# Two helices against a YbjN domain: reading the interface residue by residue

## How the starting design sits

The target was a YbjN domain-containing protein from Cytophagales, and the stretch used here may be one domain of a longer protein. The binder was an 81-residue miniprotein. All structures and all judgements of binding came from a computer model's scoring of the interface; none of it was measured in a laboratory.

Target sequence: MIQEYVESVGLTKKDTYNAETDSWNWKRGSASIEVFIADGKNNREYLCIYSPLMKIPAKEEFSFYRHLLELNYSKLGLKLAIRSSSEFVYAVSERDINGMDYNELSVCIKDLEWWADKLDDELQELFPH

Starting binder sequence: GRRARIRAEIRRVQRILRELKAAEVELRRVSGKEIARPRRASGGRESLPLRKAKRAFLFELRNIHTDRRLHQENLAELRAA

Co-folded model of the target and the binder:
Amino acid sequence: MIQEYVESVGLTKKDTYNAETDSWNWKRGSASIEVFIADGKNNREYLCIYSPLMKIPAKEEFSFYRHLLELNYSKLGLKLAIRSSSEFVYAVSERDINGMDYNELSVCIKDLEWWADKLDDELQELFPH
Amino acid sequence: GRRARIRAEIRRVQRILRELKAAEVELRRVSGKEIARPRRASGGRESLPLRKAKRAFLFELRNIHTDRRLHQENLAELRAA
């Protein structure tokens, strides 16, 4: 299903699939998109859609983190997160794949692609670096 | 001045890239022992614990590779400045 999506948007396995990480990677506008399957609790499998957005600004960190939390409250199908070992902010979508069909998968990926492209620009404008 | 700050940031990013390389080496060492368990114990099939171990490894490897790529891009921009 992930490969089917990739081909539906005019990309190839050769240009997107990384066998070393078992993930698909491509660009939507300025945003990098990473898609893979991960295991969650209770043997559930998750469709994971990640996009690094920007480096955490050294200045105004508190206001930046507050803004991310406000977006998490107000926006559907989007999670903004940081990883403790990383300097970057990620747009994230994760969905249990049990019973998921291709149309649901396609919508999940398209939605995160849209948010990542939009937020990449919007956050840099609000917190320039 | 500005060139000194850029050179300092280059050194900082280079250090991070070295740390990411070391983290990948350690991740592969630790996970390789776990993933290389004999399949005969599971009747020749990939067990659920083995699949989970492989995916946990891939999740962490992907994180390292993504950060390395982003820092490599940052380094290229700093050197062009």

The binder met the target mostly through its second helix, with the first helix adding a few charged contacts at the edge. Three regions of the target mattered. The first was an acidic patch, where target Asp39 and Glu45 faced binder Arg51 and Arg55, with target Asn43 hydrogen-bonded to binder Lys52. The second was the middle of the site, where binder Arg62 paired with target Glu34 and lay against target Thr21, Phe36 and Tyr50, while binder Phe59 also rested on Phe36. The third was a mixed surface of target Pro52, Phe88, Tyr90, Arg83 and Ser86, met by binder Leu70, His71, Thr66, Asp67 and Asn63. From helix 1, binder Arg28 paired with target Glu20, Arg12 with target Glu87, and Glu9 with target Lys55.

Mutations were tried in small sets on the working design, and a set was carried forward only if predicted binding improved.

## Both ends of helix 2

Trial 1 combined N63Q and L70W. Binder Asn63 had lain against target Arg83, and binder Leu70 had filled the space beside target Pro52 and Phe88. One would expect the double variant, compared with the working design, to bind the target much more weakly, so neither mutation was kept. The model found no dependable placement for it, leaving no new contacts to read. Trp is far bulkier than Leu, and crowding at position 70 is a plausible cause, though Gln63 was not tested apart.

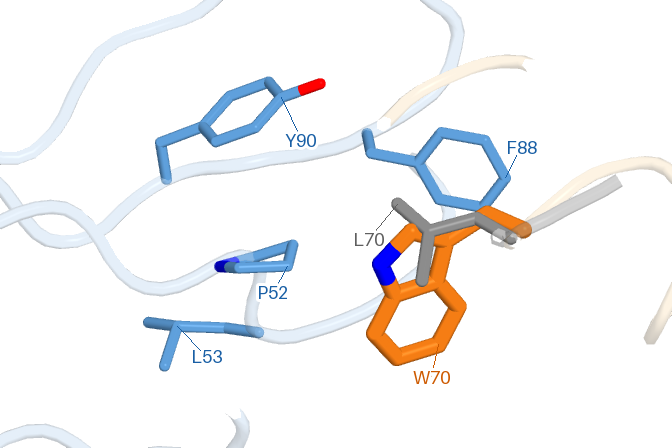
Close-up of L70W with target residues Pro52, Leu53, Phe88 and Tyr90; the old side chain is gray, the new one orange and the target's residues blue. Throughout, dashed lines are the polar contacts of just the one model drawn; the discussion ignores those that don't recur across predictions.

Trial 2 combined R51N and K52I, both at the acidic patch. Binder Arg51 had formed salt bridges with target Asp39 and Glu45, and binder Lys52 a hydrogen bond with target Asn43. Per the model, the pair probably impaired recognition of the target, and the working design stood. Asn51 and Ile52 each made only slight contact with target Asp39. The likely reason is charge: two positive side chains facing acidic residues had been replaced by neutral ones.

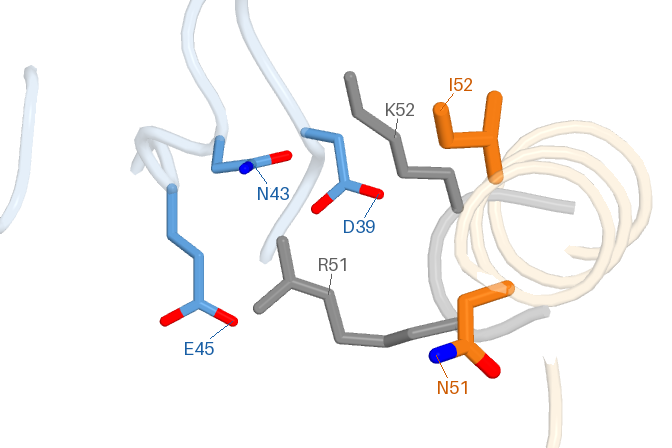
Close-up of R51N and K52I with target residues Asp39, Asn43 and Glu45.

Trial 3 combined R12E, L61V, L70M and N74P. Binder Arg12 had sat near target Lys55, a like charge, while pairing with target Glu87. Leu61 had packed against target Glu20 and Thr21, Leu70 against Pro52 and Phe88, and Asn74 had no steady contact. Following these four mutations, the binder was predicted to bind about as tightly as the working design, which was left unchanged. Glu12 lost its target contacts, Val61 kept only a light touch, and helix 1 gave up its salt bridges from Glu9 and Arg28. Met70 still covered Pro52 and Phe88, perhaps because it is nonpolar and similar in size to Leu.

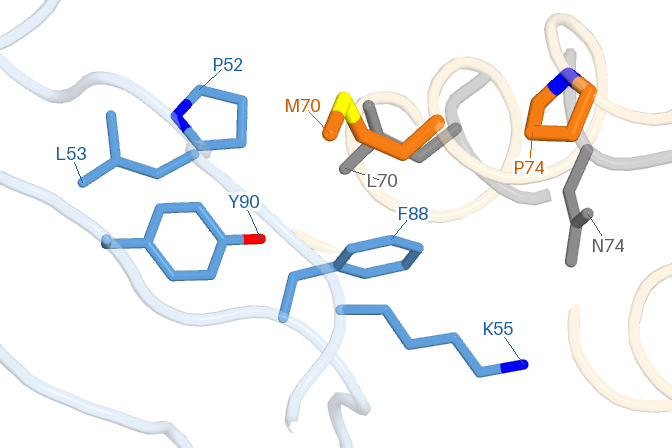
Close-up of L70M and N74P with target residues Pro52, Leu53, Lys55, Phe88 and Tyr90.

## Position 63 and the middle of the site

Trial 4 combined N63F and N74Y. Binder Asn63 still lay against target Arg83, and binder Asn74 still touched nothing steadily. Versus the working design, the double variant was probably the stronger binder, and both mutations were carried forward. Phe63 now packed against target Tyr50, Arg83 and Tyr90, and Tyr74 against target Lys55. Binder Glu60 also gained a salt bridge with target Arg83, while a few contacts from Arg62, His65 and His71 were lost. The added aromatic surface probably helped, but the two mutations cannot be credited separately.

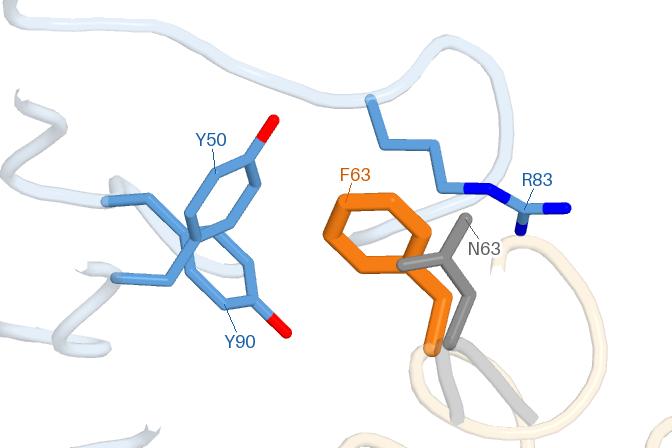
Close-up of N63F with target residues Tyr50, Arg83 and Tyr90.

Trial 5 combined R51N, K52L, L58F and R62I. Arg51 and Lys52 held the acidic patch as before, and binder Leu58 lay against target Thr21. Arg62 made a salt bridge with target Glu34, a hydrogen bond to the backbone of Thr21, and packing contacts with Thr21 and Phe36. With this set, the predicted hold of the binder on the target loosened greatly, and the mutations were dropped. No reliable pose emerged. The set removed three positive charges from a site rich in acidic residues, which is probably a large part of the problem.

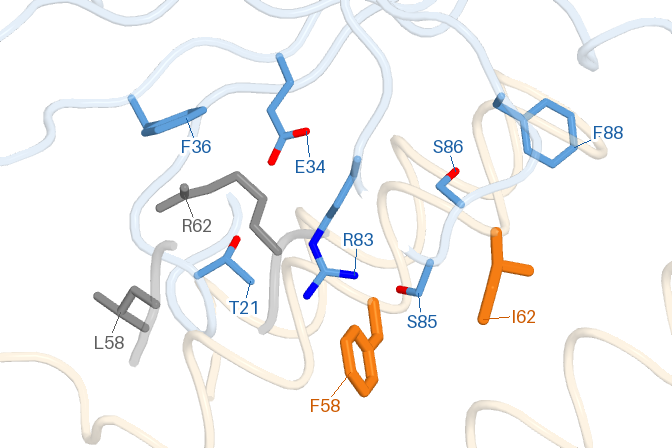
Close-up of R62I and L58F, with the variant laid onto the earlier design's pose, near target residues Thr21, Glu34, Phe36, Arg83, Ser85, Ser86 and Phe88.

Trial 6 combined R51L, L58R, R62V and H71Y. The first three positions had the contacts just described, and binder His71 rested on target Phe88. One would expect this variant to bind the target much more weakly than the working design, which remained in place. Again the model could not settle on a placement. Arg58 supplied a new positive charge, but the charges at 51 and 62, opposite the target's acids, were gone; that is the likeliest weakness, though the set does not separate its members.

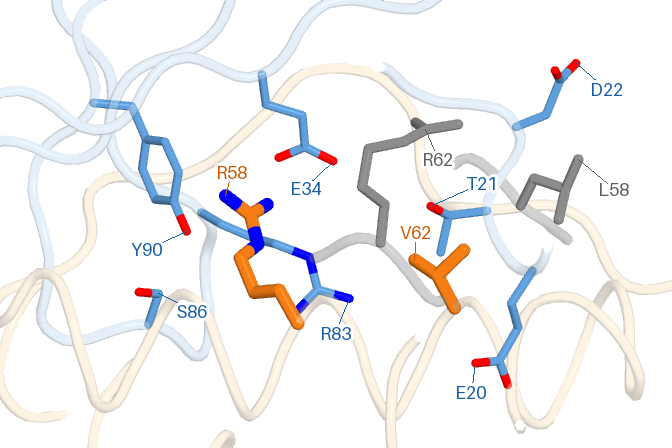
Close-up of R62V and L58R, with the variant laid onto the earlier design's pose, near target residues Glu20, Thr21, Asp22, Glu34, Arg83, Ser86 and Tyr90.

Trial 7 combined L58F and R62E, leaving the acidic-patch residues alone. Leu58 still met target Thr21, and Arg62 still paired with target Glu34. Per the model, the two mutations probably impaired recognition of the target severely, and they were not kept. The pose was once more unreliable. Glu62 would place a negative charge where a positive one had paired with target Glu34, so repulsion is a reasonable inference, with any share due to Phe58 unknown.

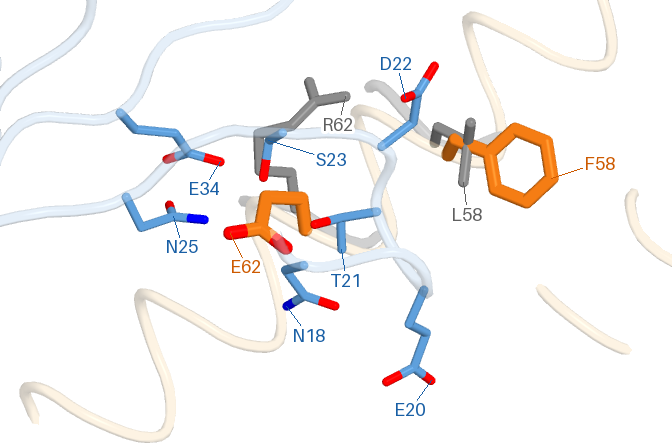
Close-up of R62E and L58F, with the variant laid onto the earlier design's pose, near target residues Asn18, Glu20, Thr21, Asp22, Ser23, Asn25 and Glu34.

## The acidic patch and its neighbors

Trial 8 combined R12Q and K52F. Arg12 paired with target Glu87 near Lys55, and Lys52 hydrogen-bonded to target Asn43. Following these mutations, the binder was predicted to bind the target less tightly, so the working design did not change. Gln12 only grazed Glu87. Phe52 packed against target Asp39 and Asn43, while Leu48 and Tyr74 of the binder lost their contacts with Asn43 and Lys55. A phenyl ring cannot replace the hydrogen bond or charge of Lys, which probably matters beside Asp39.

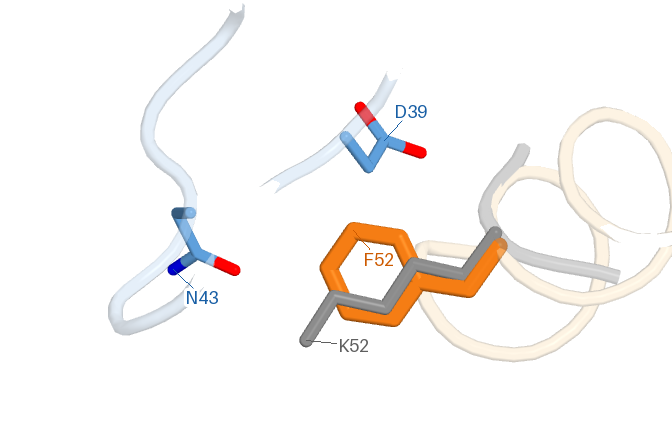
Close-up of K52F with target residues Asp39 and Asn43.

Trial 9 combined V25A, K52R, F63Y and H71F. Binder Val25 had no steady contact; Lys52 bonded to target Asn43, Phe63 packed against Tyr50, Arg83 and Tyr90, and His71 against Phe88. Versus the working design, this variant was probably the weaker binder, and it was set aside. Arg52 now lay against target Asp39 and hydrogen-bonded to the backbone of Gly40. Tyr63 kept Arg83 and Tyr90 but lost Tyr50, and Phe71 touched both Glu87 and Phe88. These contacts do not clearly explain the decline.

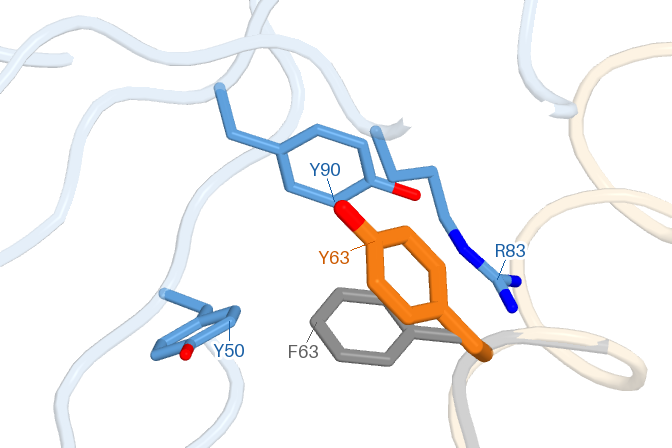
Close-up of F63Y with target residues Tyr50, Arg83 and Tyr90.

Trial 10 combined R69Y and L70V. Binder Arg69 made only slight contact with target Ser32 and Pro52, while Leu70 packed against Pro52 and Phe88. With the pair, the predicted hold on the target loosened, and neither mutation was carried forward. Tyr69 formed a hydrogen bond with target Lys27, and Val70 still touched Pro52 and Phe88. Val is smaller than Leu and may have filled that nonpolar space less well, but the effect of Tyr69 was not isolated.

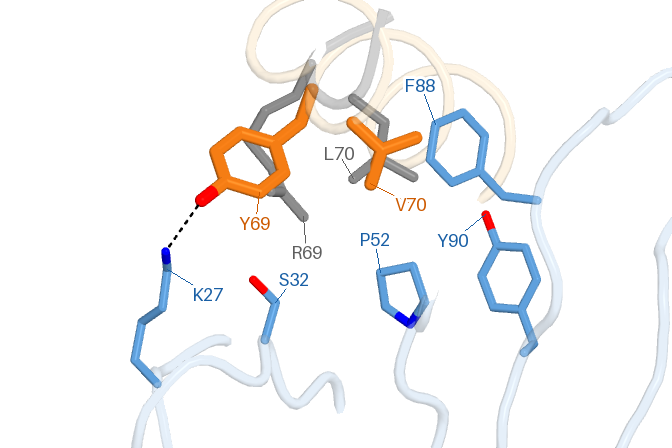
Close-up of L70V and R69Y with target residues Lys27, Ser32, Pro52, Phe88 and Tyr90.

Trial 11 combined R12N and R51K. Arg12 paired with target Glu87, and Arg51 with both Asp39 and Glu45. One would expect this variant to bind the target more weakly than the working design, which was retained. Asn12 had no steady contact, and Lys51 kept its salt bridge with Glu45 but not the one with Asp39. Binder Leu48 and Tyr74 again came away from the target. Fewer charge pairs are the simplest explanation.

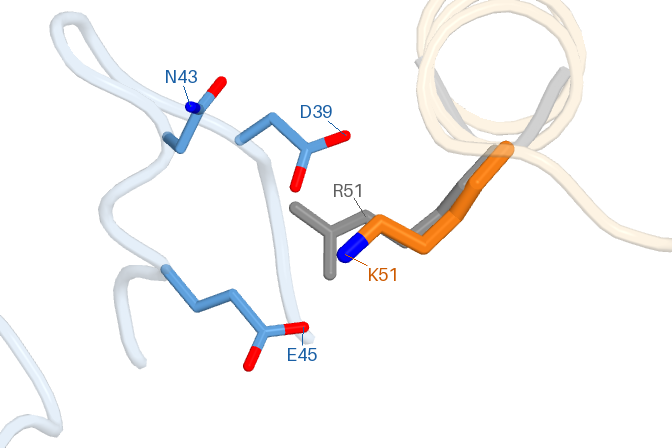
Close-up of R51K with target residues Asp39, Asn43 and Glu45.

Trial 12 combined I16R and R62N. Binder Ile16 only skimmed target Glu87, while Arg62 held Glu34, Thr21 and Phe36. Per the model, the pair probably impaired recognition of the target, and it was dropped. Arg16 gained a hydrogen bond to the backbone of target Ser85. Asn62 still reached Thr21 and hydrogen-bonded to Glu34, but lost its contact with Phe36. Being neutral, Asn could not replace the salt bridge, which is the likely cost.

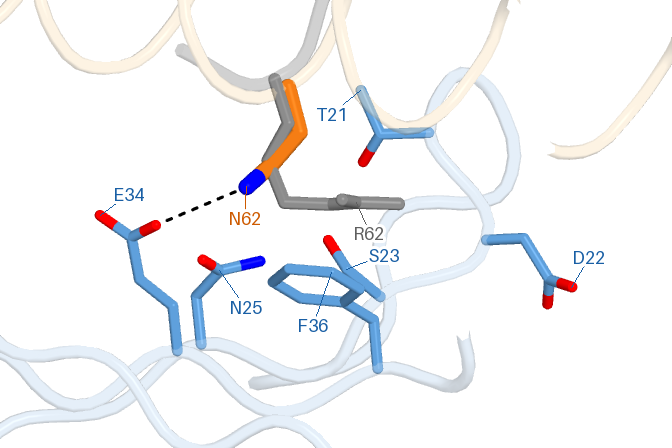
Close-up of R62N with target residues Thr21, Asp22, Ser23, Asn25, Glu34 and Phe36.

## The Ser86 and Tyr90 side

Trial 13 combined P38A and D67E. Binder Pro38 had no steady contact with the target, and binder Asp67 hydrogen-bonded to target Ser86. Following these mutations, the binder was predicted to bind the target more tightly, and both joined the working design. Glu67 hydrogen-bonded to target Tyr90 as well as Ser86, and Phe63 exchanged its contact with Tyr50 for one with Ser86. Glu has the same charge as Asp but a longer side chain, which may have given it the extra reach; Ala38 still touched nothing.

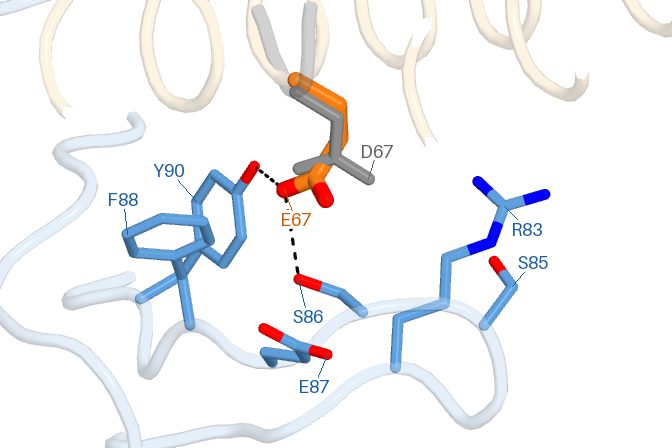
Close-up of D67E with target residues Arg83, Ser85, Ser86, Glu87, Phe88 and Tyr90.

Trial 14 combined R12Y and E67Q. Arg12 paired with target Glu87, and the new Glu67 bonded to Ser86 and Tyr90. Versus the working design, the double variant was probably the weaker binder, and it was not kept. Tyr12 hydrogen-bonded to Glu87, and Gln67 retained both of its partners. Elsewhere, however, binder Arg55, Thr66 and His71 lost packing against target Ile37, Tyr90 and Phe88. That lost packing may account for the decline, since the hydrogen bonds at 67 do not.

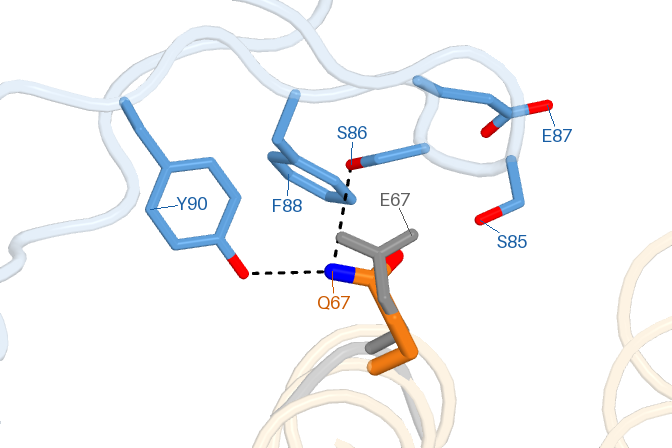
Close-up of E67Q with target residues Ser85, Ser86, Glu87, Phe88 and Tyr90.

Trial 15 combined H65N and L70T. Binder His65 lay against target Glu20, and Leu70 against Pro52 and Phe88. With these mutations, the predicted hold on the target loosened, so the working design stayed as it was. Asn65 made slight contact with Thr21, and Thr70 kept Phe88 but lost Pro52. Thr is smaller and more polar than Leu, and probably suits this nonpolar surface less, though Asn65 may have contributed.

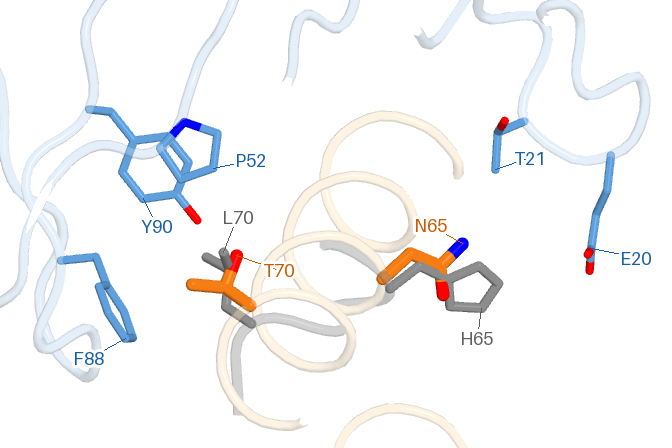
Close-up of L70T and H65N with target residues Glu20, Thr21, Pro52, Phe88 and Tyr90.

## Across the whole face

Trial 16 combined R12K and F59Y. Arg12 paired with target Glu87 near Lys55, and binder Phe59 packed against target Phe36 and Tyr50. One would expect this variant to bind the target about as tightly as the working design, which was not replaced. Lys12 kept the same charged neighbors. Tyr59 kept its packing and added a hydrogen bond with Tyr50. Both swaps preserved the character of the original side chain, charge in one case and aromaticity in the other, which probably explains the small effect.

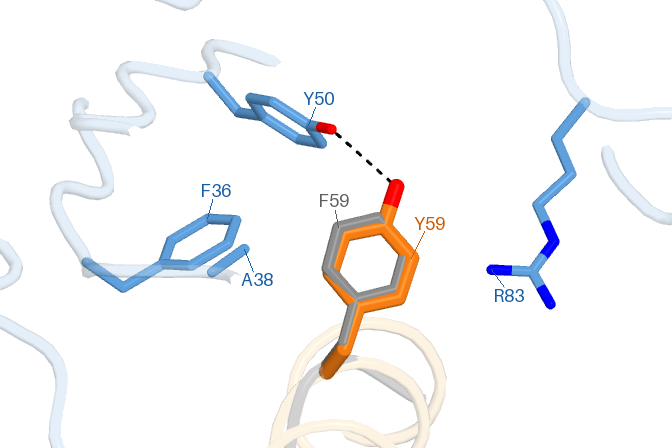
Close-up of F59Y with target residues Phe36, Ala38, Tyr50 and Arg83.

Trial 17 combined E24M, L48M, K52L and L70Y. Binder Glu24 sat near target Glu20, a like charge. Leu48 lay against Asn43, Lys52 met Asp39 and Asn43, and Leu70 packed against Pro52 and Phe88. Per the model, this set probably impaired recognition of the target severely, and none of it was kept. No dependable pose was found. The bulkier Tyr70 may have fitted poorly, but four simultaneous mutations leave the cause open.

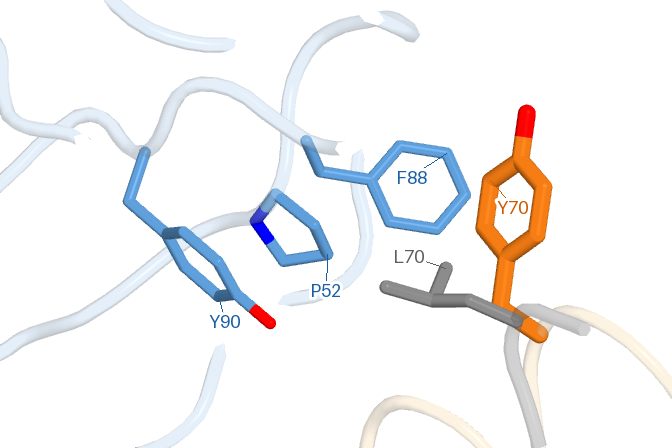
Close-up of L70Y with target residues Pro52, Phe88 and Tyr90.

Trial 18 combined I16L, E34V, L58H and H65L. Ile16 skimmed target Glu87, the binder's own Glu34 touched nothing steadily, Leu58 lay against target Thr21, and His65 against target Glu20. Following these mutations, the binder was predicted to bind the target more tightly, and all four were carried forward. His58 met Asp22 as well as Thr21, while Leu65 lightly touched Asn18, Glu20 and Thr21. Binder Glu24 no longer crowded target Glu20, though Arg69 lost a salt bridge with target Glu34. The wider contact at 58 may have helped, but no single mutation can be credited.

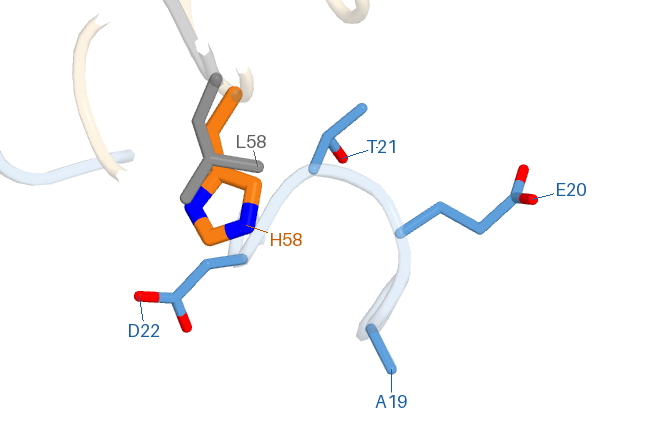
Close-up of L58H with target residues Ala19, Glu20, Thr21 and Asp22.

The last working design was therefore the best overall, and its predicted binding was far stronger than that of the starting design. It carried I16L, E34V, P38A, L58H, N63F, H65L, D67E and N74Y.

Final binder sequence: GRRARIRAEIRRVQRLLRELKAAEVELRRVSGKVIARARRASGGRESLPLRKAKRAFHFELRFILTERRLHQEYLAELRAA

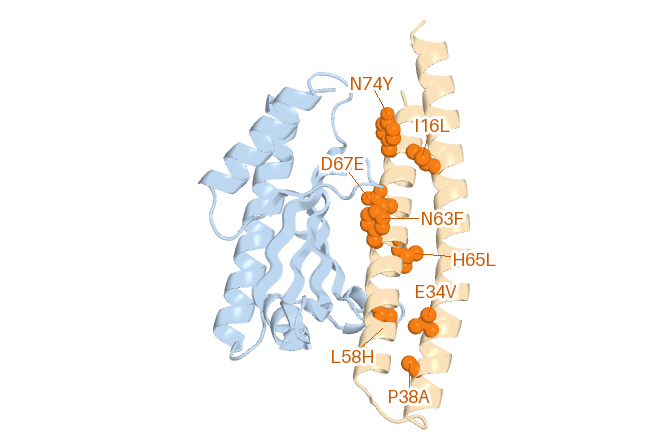
The whole final complex, with the target pale blue, the binder pale orange, and the side chains that differ from the start shown as orange spheres.

## What this target wants from a binder

The predictions favor a helix that presents positive charge to the target's acids and nonpolar or aromatic surface to the patches between them. Arg51 and Arg55 suit target Asp39 and Glu45. Every set that changed Arg51 was predicted to be weaker, even the one with Lys, though other mutations were always present. Lys52 is also best left alone: Ile, Leu, Phe and Arg all appeared in weaker sets.

In the middle, Arg62 looks central because it pairs with target Glu34 and also covers Thr21 and Phe36. Ile, Val, Glu and Asn all came with losses, again never alone. An aromatic residue at 59 suits Phe36 and Tyr50, and Tyr appeared as acceptable there as Phe.

Position 70 wants a nonpolar side chain of about the size of Leu or Met to cover Pro52 and Phe88. Sets with the smaller Val or Thr were weaker, and those with the bulky Trp or Tyr much weaker. Phe at 63 and Glu at 67 fit the surface around Arg83, Ser86 and Tyr90, and both arrived in sets that improved the prediction.

Some positions remain unsettled. Arg12 accompanied both neutral and weaker results when replaced, so its salt bridge with Glu87 may be helpful rather than essential. His58 came in a favorable set, while Phe58 and Arg58 were tried only alongside changes to Arg62. Testing such mutations one at a time would show which of them matter.